Designing an antibody Fv against a helix-turn-helix regulator

How can a binder grip a surface where acids and bases crowd around a few nonpolar side chains? Covering those side chains can pay, but any charge buried with them needs a partner. That is the problem at this site on a helix-turn-helix transcriptional regulator from Bacteroidota. All structures and outcomes here are computed predictions, untested at the bench.

The target sequence is: MSFGDNLKKIRAEKDISQGDLAKMINVHATHISRYERNLTSPTIDVAKKIADALEVSTDALIYGSNEQIINNKLNDEELLQLFHKVQKLDDENITSVKAMLKAFVFQKDIQKQLA

The starting Fv is: VH: QVQLVQSGAEVKKPGSSVKVSCKASGGSISSGTVSWVRQAPGQGLEWMGWIVPTAGTTNYAQKFQGRVIITADESSNTAYMELNSLKSEDTAVYYCAKLLPQSYDSSTGGLGERKVIWGQGTMVTVSS VL: DIVLTQTPLSLPVSLGDQASISCRSSQSALSKSGNNRLHWYLQKPGQSPKLLIYKASNRASGVPDRFSGSGSGTDFTLKISRVEAEDLGVYFCSQEDLITPTTFGAGTKLELK

In silico complex, binder last:
């Protein structure tokens, strides 16, 4: 997940054009376009100006949402779909799923140590 | 916790200028944006303009364009609003307001609650 | 410029009544991402405004569930299911705009009969 992807998503949510964002932080509009296409990366100072103008945290631009991070890191389509369904369960059922996952992972960790 | 403390009440003559200060504590004046809003006695809220302090860029309501100057000074952690050529119609309480940066909210998957911190207001009276 | 028209301007009620306040915008508040950029504030006498509802329907932290917001595009409604004494004051709708980020309605005064 890139800064450019997060920037495009947040800018669209705020309904701000690339040109208007460029005016708000006093840069040329081509810089915003290049950031969003992942052709260049902004400096830390420019990223802060963008975050301030959009009224979001710098973490929202750099890291994105927790859901987006999870989607980008999971390659197994079925596992990804199951994870999303589990997130919508009530707290009691989520706790049960966590316990089952912890037990299975613990078992596999022990198997690796004995091998 | 961010707090905004404004300068005290002022009495001005028509044709003069006023400069109202807005000092932040518990956070930086430079993070996010700072807006200025006024309220005439018994009237609604009227947005005047905002500043992005880190970029030094401003945007003013058309009604105030040419009469209002909004600035921010990072070293004193203070924003300012100056209104020139005062008229009796400018008698109002002037507020600064700061929108706290939004972060993603895990319960909705989107940007979180909009949080606004208001200064206490500064009464400016314009009378001859 | 965006114009927000609130109705009614004055709403006399008895405690326990349901109250309904309308806000109509001259330009759609609906963003390209599907969010309504319209907010509701309550200002009690002698106080700064307090955010009640953001993005048309989301209650701000600490706001009781008797407050609800609805609507989309140009027509929005704030409802109070059972008015309490602490709910009295002036209610404003507000809309973000790309160039002028905040526009306010004229306000609706909620007051006792």
């Amino acid at each position: 997940m890139s800064f450019g992807d997060n920037l495009k998503k947040i800018r669209a949510e705020k309904d701000i054009s690339q040109g208007d964002l460029a005016k708000m932080i006093n840069v040329h509009a081509t810089h915003i376009s290049r950031y969003e296409r992942n052709l260049t990366s902004p400096t830390i100072d420019v990223a802060k100006k963008i975050a301030d103008a959009l009224e979001v945290s710098t973490d929202a631009l750099i890291y994105g949402s927790n859901e987006q991070i999870i989607n980008n890191k999971l390659n197994d389509e079925e596992l990804l779909q199951l994870f999303h369904k589990v997130q919508k369960l009530d707290d009691e059922n989520i706790t049960s799923v966590k316990a089952m996952l912890k037990a299975f992972v613990f078992q596999k960790d022990i198997q690796k140590q004995l091998a | 916790q961010v707090q905004l403390v404004q300068s005290g009440a002022e009495v001005k003559k028509p044709g003069s200028s006023v400069k109202v200060s807005c000092k932040a504590s518990g956070g930086s004046i430079s993070s996010g944006t700072v807006s200025w809003v006024r309220q005439a006695p018994g009237q609604g809220l009227e947005w005047m303009g905002w500043i992005v302090p880190t970029a030094g860029t401003t945007n003013y309501a058309q009604k105030f364009q040419g009469r209002v100057i909004i600035t921010a000074d990072e070293s004193s952690n203070t924003a300012y609003m100056e209104l020139n050529s005062l008229k009796s119609e400018d008698t109002a309480v002037y507020y600064c307001a700061k929108l706290l940066p939004q972060s993603y909210d895990s319960s909705t998957g989107g940007l979180g609650e909009r949080k606004v911190i208001w200064g206490q207001g500064t009464m400016v009276t314009v009378s001859s | 410029d965006i114009v927000l028209t609130q109705t009614p301007l004055s709403l006399p009620v008895s405690l326990g009544d349901q109250a309904s306040i309308s806000c109509r915008s001259s330009q759609s508040a609906l963003s390209k991402s599907g969010n309504n950029r319209l907010h509701w504030y309550l200002q009690k006498p002698g106080q700064s405004p307090k955010l009640l509802i953001y993005k048309a329907s989301n209650r701000a932290s600490g706001v009781p569930d008797r407050f609800s917001g609805s609507g989309s595009g140009t027509d929005f409604t704030l409802k109070i299911s059972r008015v309490e004494a602490e709910d009295l004051g002036v209610y404003f709708c507000s809309q973000e705009d790309l160039i002028t980020p905040t526009t306010f309605g004229a306000g609706t005064k909620l007051e006792l009969k």

Numbering runs sequentially along each chain rather than by an antibody scheme. Binder residues carry VH or VL, and unprefixed residues are the target's.

At the outset, CDR-H1 and CDR-H2 meet Met24 and the stretch from Lys49 to Glu55. CDR-H3 pairs its backbone with Glu55 and Ser57 and reaches Ile10 and Ala60, while VL covers Glu13 to Asp20. Each step is compared with the working design, the best so far.

Step 1. VH T54S with VL L98Y is predicted to boost binding, and both swaps are kept. VH Ser54 retains the threonine's hydrogen bond to Asp52 but loses its packing there. In CDR-L3, leucine lay against Ile16 and Asp20; VL Tyr98 stays on Ile16 and both touches and hydrogen-bonds to Lys14. A ring with a polar tip plausibly suits this mixed patch, though neither swap is tested alone.

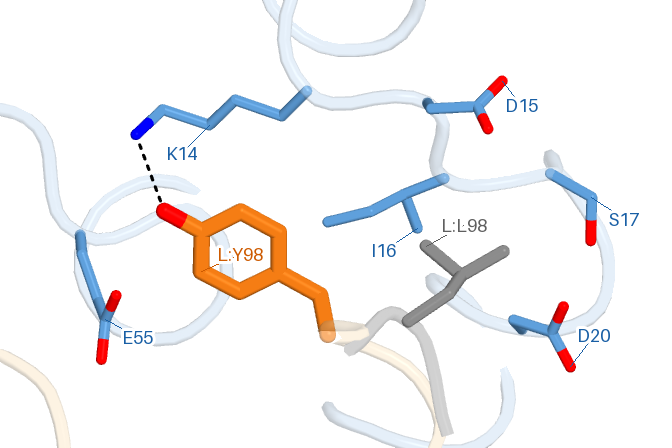
VL L98Y near Lys14, Ile16 and Asp20, with the old side chain gray, the new one orange and target residues blue. Only one of the repeated predictions is pictured each time, with dashes for its possible hydrogen bonds; the text counts only contacts that most of the models share.

Step 2. The pair VH Y104W and VL Y98R scores above the working design and replaces it. At the CDR-H3 tip, VH Trp104 keeps the tyrosine's contacts with Ile10, Ala60, Gly64 and Ser65, reaches Lys9, and hydrogen-bonds to the Ala60 backbone. VL Arg98 gives up the Lys14 bond and only grazes Ile16 and Met24. The larger ring may help, as may new contacts from VH Leu111 to Glu13 and Lys14.

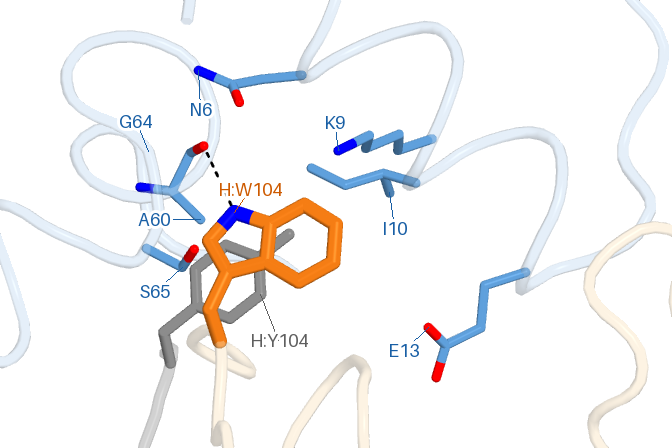
VH Y104W among Lys9, Ile10, Ala60, Gly64 and Ser65.

Step 3. Together, VH T33N, VH V52W and VL I99N are predicted to diminish binding sharply, and are dropped. VH Asn33 still hydrogen-bonds to Glu55 but no longer packs against it, and VL Asn99 loses the isoleucine's contact with Asp20. VH Trp52 trades Ala53 for Ile25 and Lys49 and bonds to Asp52. Its bulk may displace its neighbours, since VH Gly32, VH Trp50 and VH Ala55 all lose contacts.

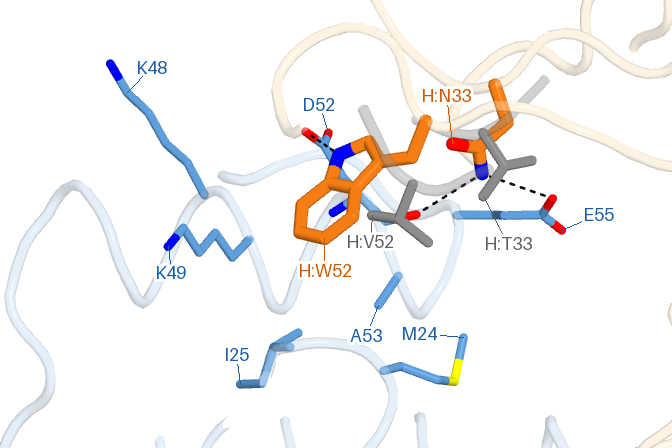
VH V52W and VH T33N beside Ile25, Lys49, Asp52, Ala53 and Glu55.

Step 4. With VH S30F and VH T33D, both in CDR-H1, the design scores far below the working design, which stands. VH Phe30 makes a backbone hydrogen bond to Lys48, which serine only brushed. VH Asp33, however, replaces a hydrogen bond to Glu55 with a negative charge beside it. Repulsion is a likely contributor, although phenylalanine may share the cost.

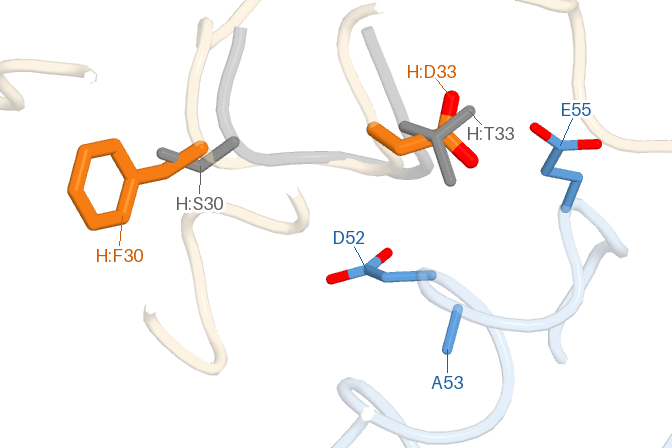
VH T33D and VH S30F with Asp52, Ala53 and Glu55, the old binder overlaid on the new pose.

Step 5. Combining VH V52M and VL E96R is predicted to diminish binding, so neither stays. VH Met52 adds Ile25 and Lys49 to the valine's contacts, and VL Arg96 forms a salt bridge with Glu55 where glutamate had no steady partner. These gains do not explain the result. The cost may lie elsewhere: VH Thr33 stops packing on Glu55, and backbone hydrogen bonds to Ala12 and Glu13 disappear.

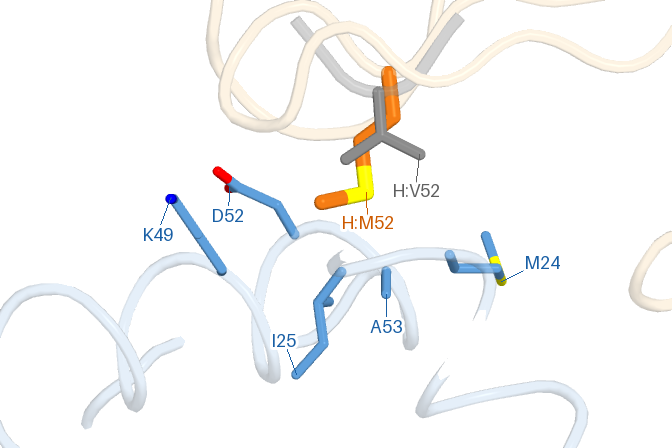
VH V52M next to Ile25, Lys49, Asp52 and Ala53.

Step 6. The swaps VH S54W, VL R37T and VL E96Q score far below the working design and are discarded. The complex cannot be placed reliably, so the new contacts are unknown. VH Ser54 had a hydrogen bond to Asp52, VL Arg37 a salt bridge to Asp15, and VL Glu96 no lasting contact. Crowding by tryptophan or loss of the salt bridge could be responsible.

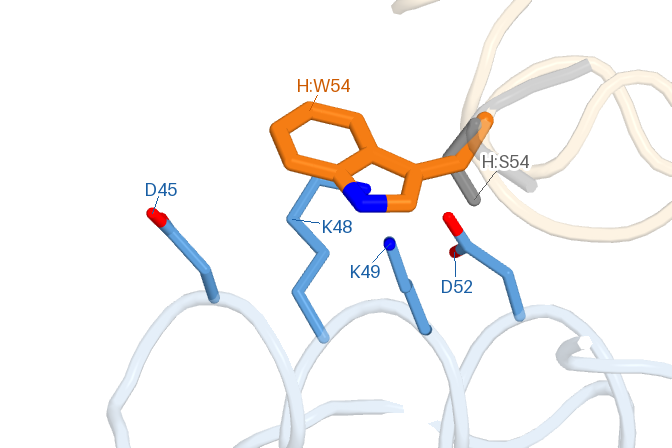
VH S54W near Asp45, Lys48, Lys49 and Asp52.

Step 7. VH L99I, VH W104Y and VL K32S leave predicted binding about level, and the working design is unchanged. VH Ile99 rests on Glu55 as leucine did, and VL Ser32 still hydrogen-bonds to the Ala12 backbone. VH Tyr104 loses Lys9 and the Ala60 bond but keeps the other contacts, suggesting that tryptophan's extra reach is dispensable.

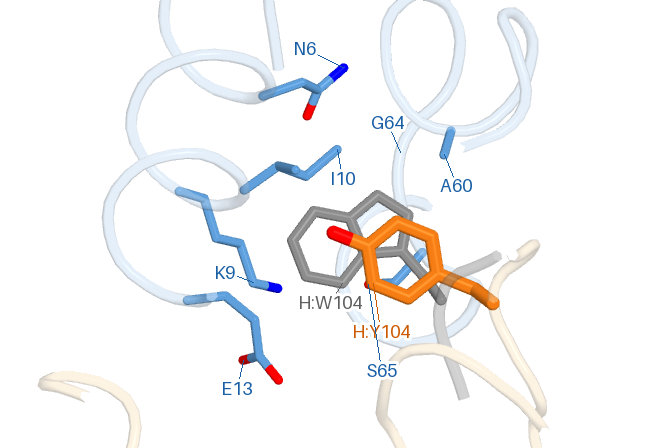
VH W104Y with Lys9, Ile10, Ala60, Gly64 and Ser65.

Step 8. Pairing VH W104Y with VH L111Y is predicted to diminish binding greatly, and the pair is rejected. Leucine lay against Ile10, Glu13, Lys14 and Val56; VH Tyr111 touches only Glu13. VH Tyr104 holds only Ile10, and CDR-H3 exchanges hydrogen bonds with Lys14 and Ser57 for others with Asn6 and Lys9. Since step 7 tolerates VH Tyr104, the likelier cause is the ring at VH 111 shifting the loop.

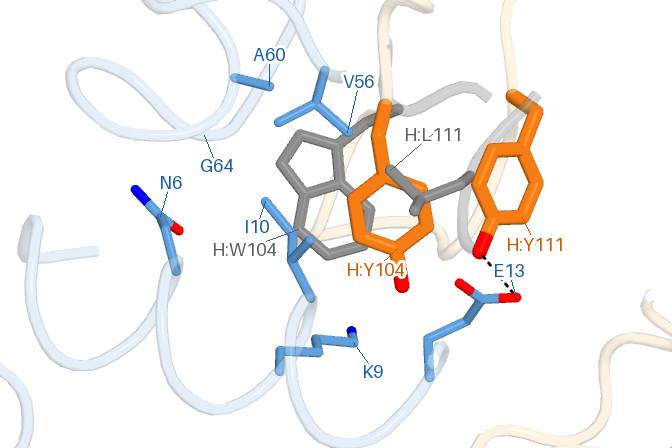
VH W104Y and VH L111Y around Ile10, Glu13, Val56 and Ala60.

Step 9. When VH V52I accompanies VH W104Y, the result scores above the working design and takes its place. Valine touched Asp52 and Ala53; VH Ile52 spans Ala53 and Met24. VH Tyr104 sits as in step 7, and VL Arg98 gains a hydrogen bond to the Asp15 backbone. One extra carbon on a branched side chain may fill the space by Met24, though this swap is not isolated.

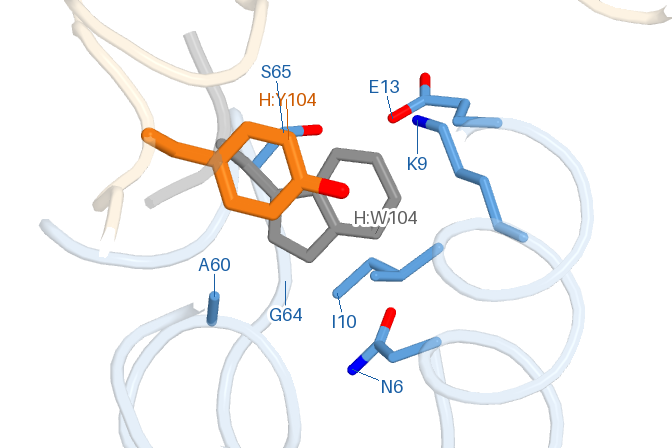
VH W104Y facing Ile10, Ala60, Gly64 and Ser65.

Step 10. VH L99H, VL T100H and VL P101I are predicted to boost binding, and all carry forward. VH His99 packs against Glu55 as leucine did. Where threonine had no stable contact, VL His100 hydrogen-bonds to the Ala53 backbone and also meets Glu55. Polar rings may suit the surroundings of this acid. VL Ile101, like proline, makes no steady contact, but it could reshape CDR-L3, where VL Ile99 now reaches Met24.

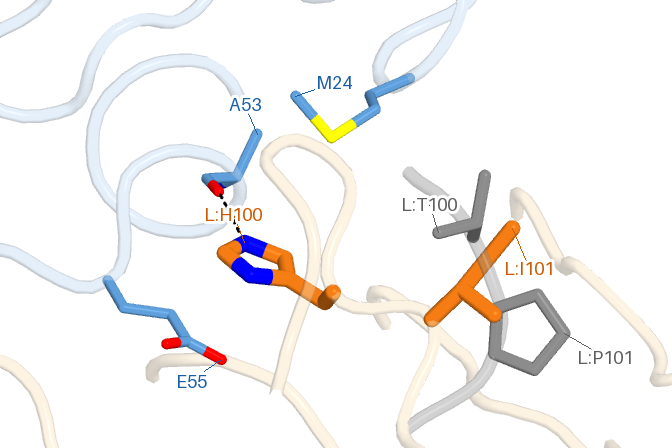
VL T100H and VL P101I near Met24, Ala53 and Glu55, the old binder overlaid on the new pose.

Step 11. A variant with VH Y104H, VL R98Y and VL I99L scores below the working design and is set aside. The smaller VH His104 keeps Ala60 and Ser65 but loses Ile10 and Gly64. VL Tyr98 still touches Asp15 but lacks the salt bridge that arginine now makes with Asp20. VL Leu99 matches the isoleucine's contacts, so the other two swaps are the stronger suspects.

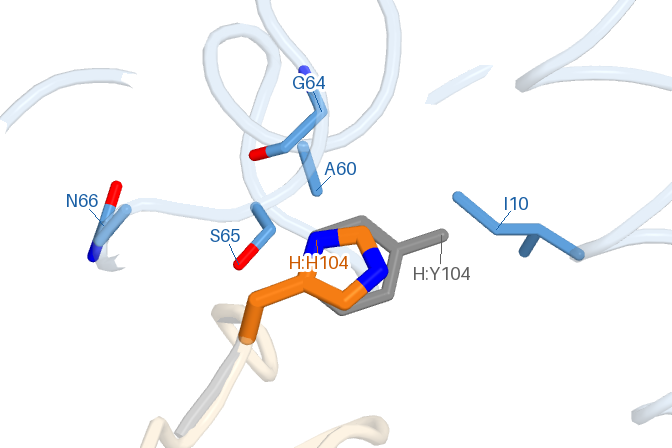
VH Y104H with Ile10, Ala60, Gly64 and Ser65, the old binder overlaid on the new pose.

Step 12. Predicted binding hardly moves with VH S54V and VL N35W, and neither is adopted. VH Val54 gives up the serine's hydrogen bond to Asp52 and its packing on Lys48. In CDR-L1, asparagine only skimmed Glu13, whereas VL Trp35 bonds to its backbone and lies against Lys14. A loss and a gain may cancel, or both may matter little.

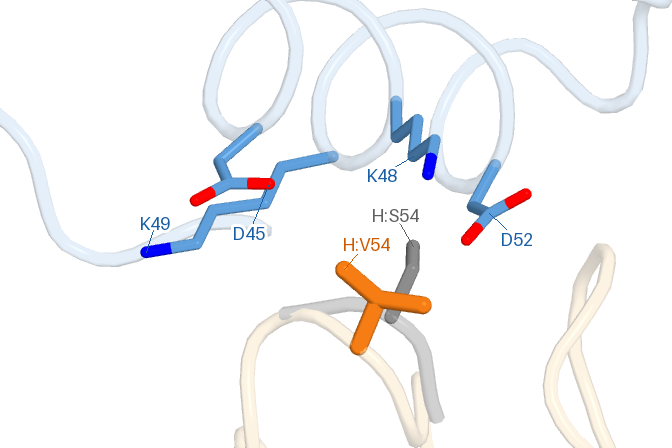
VH S54V beside Asp45, Lys48, Lys49 and Asp52.

Step 13. The trio VH A55Y, VH L100M and VH P101F is predicted to diminish binding severely and is not kept. No dependable pose emerges. Beforehand, VH Ala55 fits against Ile25 and Lys49, VH Pro101 rests on Val56, and VH Leu100 just brushes Glu55. The new rings may not fit, and removing proline may loosen CDR-H3.

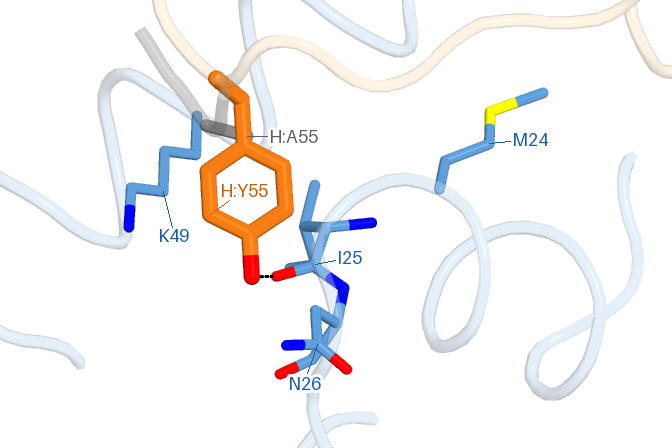
VH A55Y near Met24, Ile25, Asn26 and Lys49.

Step 14. Swapping in VH G32A and VH T57D gives a design that scores far below the working one, which remains. VH Ala32 keeps the backbone bond to Asp52 and adds contact with Glu55, but VH Ser30 loses its bond to Lys48. VH Asp57 still touches Met24, yet forfeits the threonine's packing on Ile25 and hydrogen bond to the Met24 backbone. A carboxylate normally cannot donate such a bond, which may explain part of the drop.

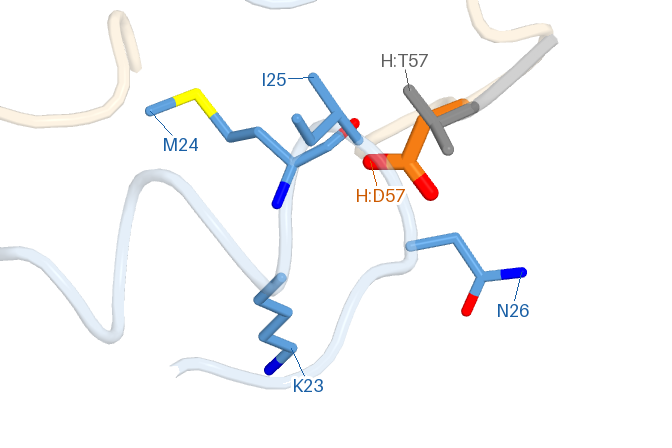
VH T57D alongside Lys23, Met24, Ile25 and Asn26.

Step 15. VH G109S, VL S33W and VL R37Y are predicted to diminish binding heavily, and are dropped. VH Ser109, like glycine, scarcely meets the target. VL Trp33 packs on Ala12 and Glu13 but loses the serine's hydrogen bond to the Glu13 backbone. VL Tyr37 bonds there instead, abandoning the arginine's bond to the Lys14 backbone. Bulky rings may disturb this polar network, though the three effects cannot be separated.

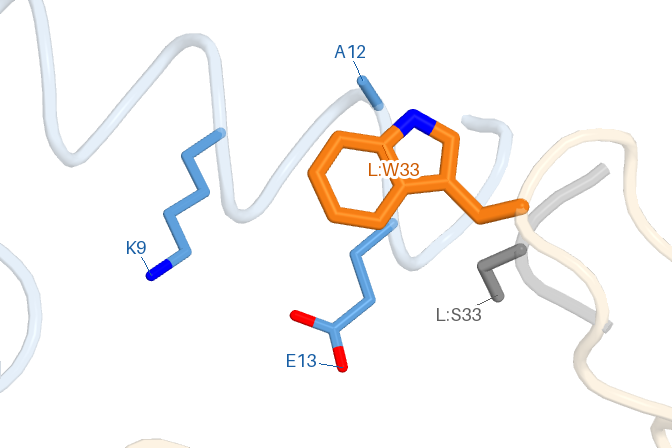
VL S33W with Lys9, Ala12 and Glu13.

The best design comes from step 10 and scores far above the start, with a confidently modelled interface. It carries VH V52I, T54S and L99H, and VL L98R, T100H and P101I.

Its sequence is: VH: QVQLVQSGAEVKKPGSSVKVSCKASGGSISSGTVSWVRQAPGQGLEWMGWIIPSAGTTNYAQKFQGRVIITADESSNTAYMELNSLKSEDTAVYYCAKHLPQSYDSSTGGLGERKVIWGQGTMVTVSS VL: DIVLTQTPLSLPVSLGDQASISCRSSQSALSKSGNNRLHWYLQKPGQSPKLLIYKASNRASGVPDRFSGSGSGTDFTLKISRVEAEDLGVYFCSQEDRIHITTFGAGTKLELK

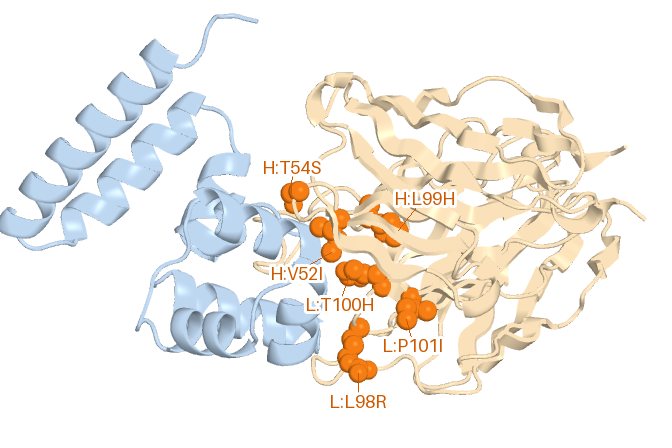
The final complex, target pale blue and binder pale orange, with side chains that differ from the start as orange spheres.

What does this target want? Because swaps come in groups, preferences at single positions remain inferences. Around Met24, Ile25 and Ala53, the predictions favor compact side chains: isoleucine at VH 52, alanine at VH 55 and threonine at VH 57, with VH Trp50 also on Met24. Along Asp52 to Glu55, they favor VH Gly32 and uncharged hydrogen-bonding partners, namely VH Thr33, VH Ser54 and VL His100, although valine is tolerated at VH 54 alongside VL Trp35.

In CDR-H3, they favor VH Gln102 pairing with the target backbone, VH Pro101 and VH Leu111 on Val56, and tyrosine or tryptophan at VH 104 over Ile10 and Ala60. From Glu13 to Asp20, they favor serine at VL 33 and arginines at VL 37 and VL 98. They argue against aspartate at VH 33 or VH 57 and against large rings at VH 52, 54, 55, 101 or 111. An added contact, even a salt bridge to Glu55, does not ensure better predicted binding.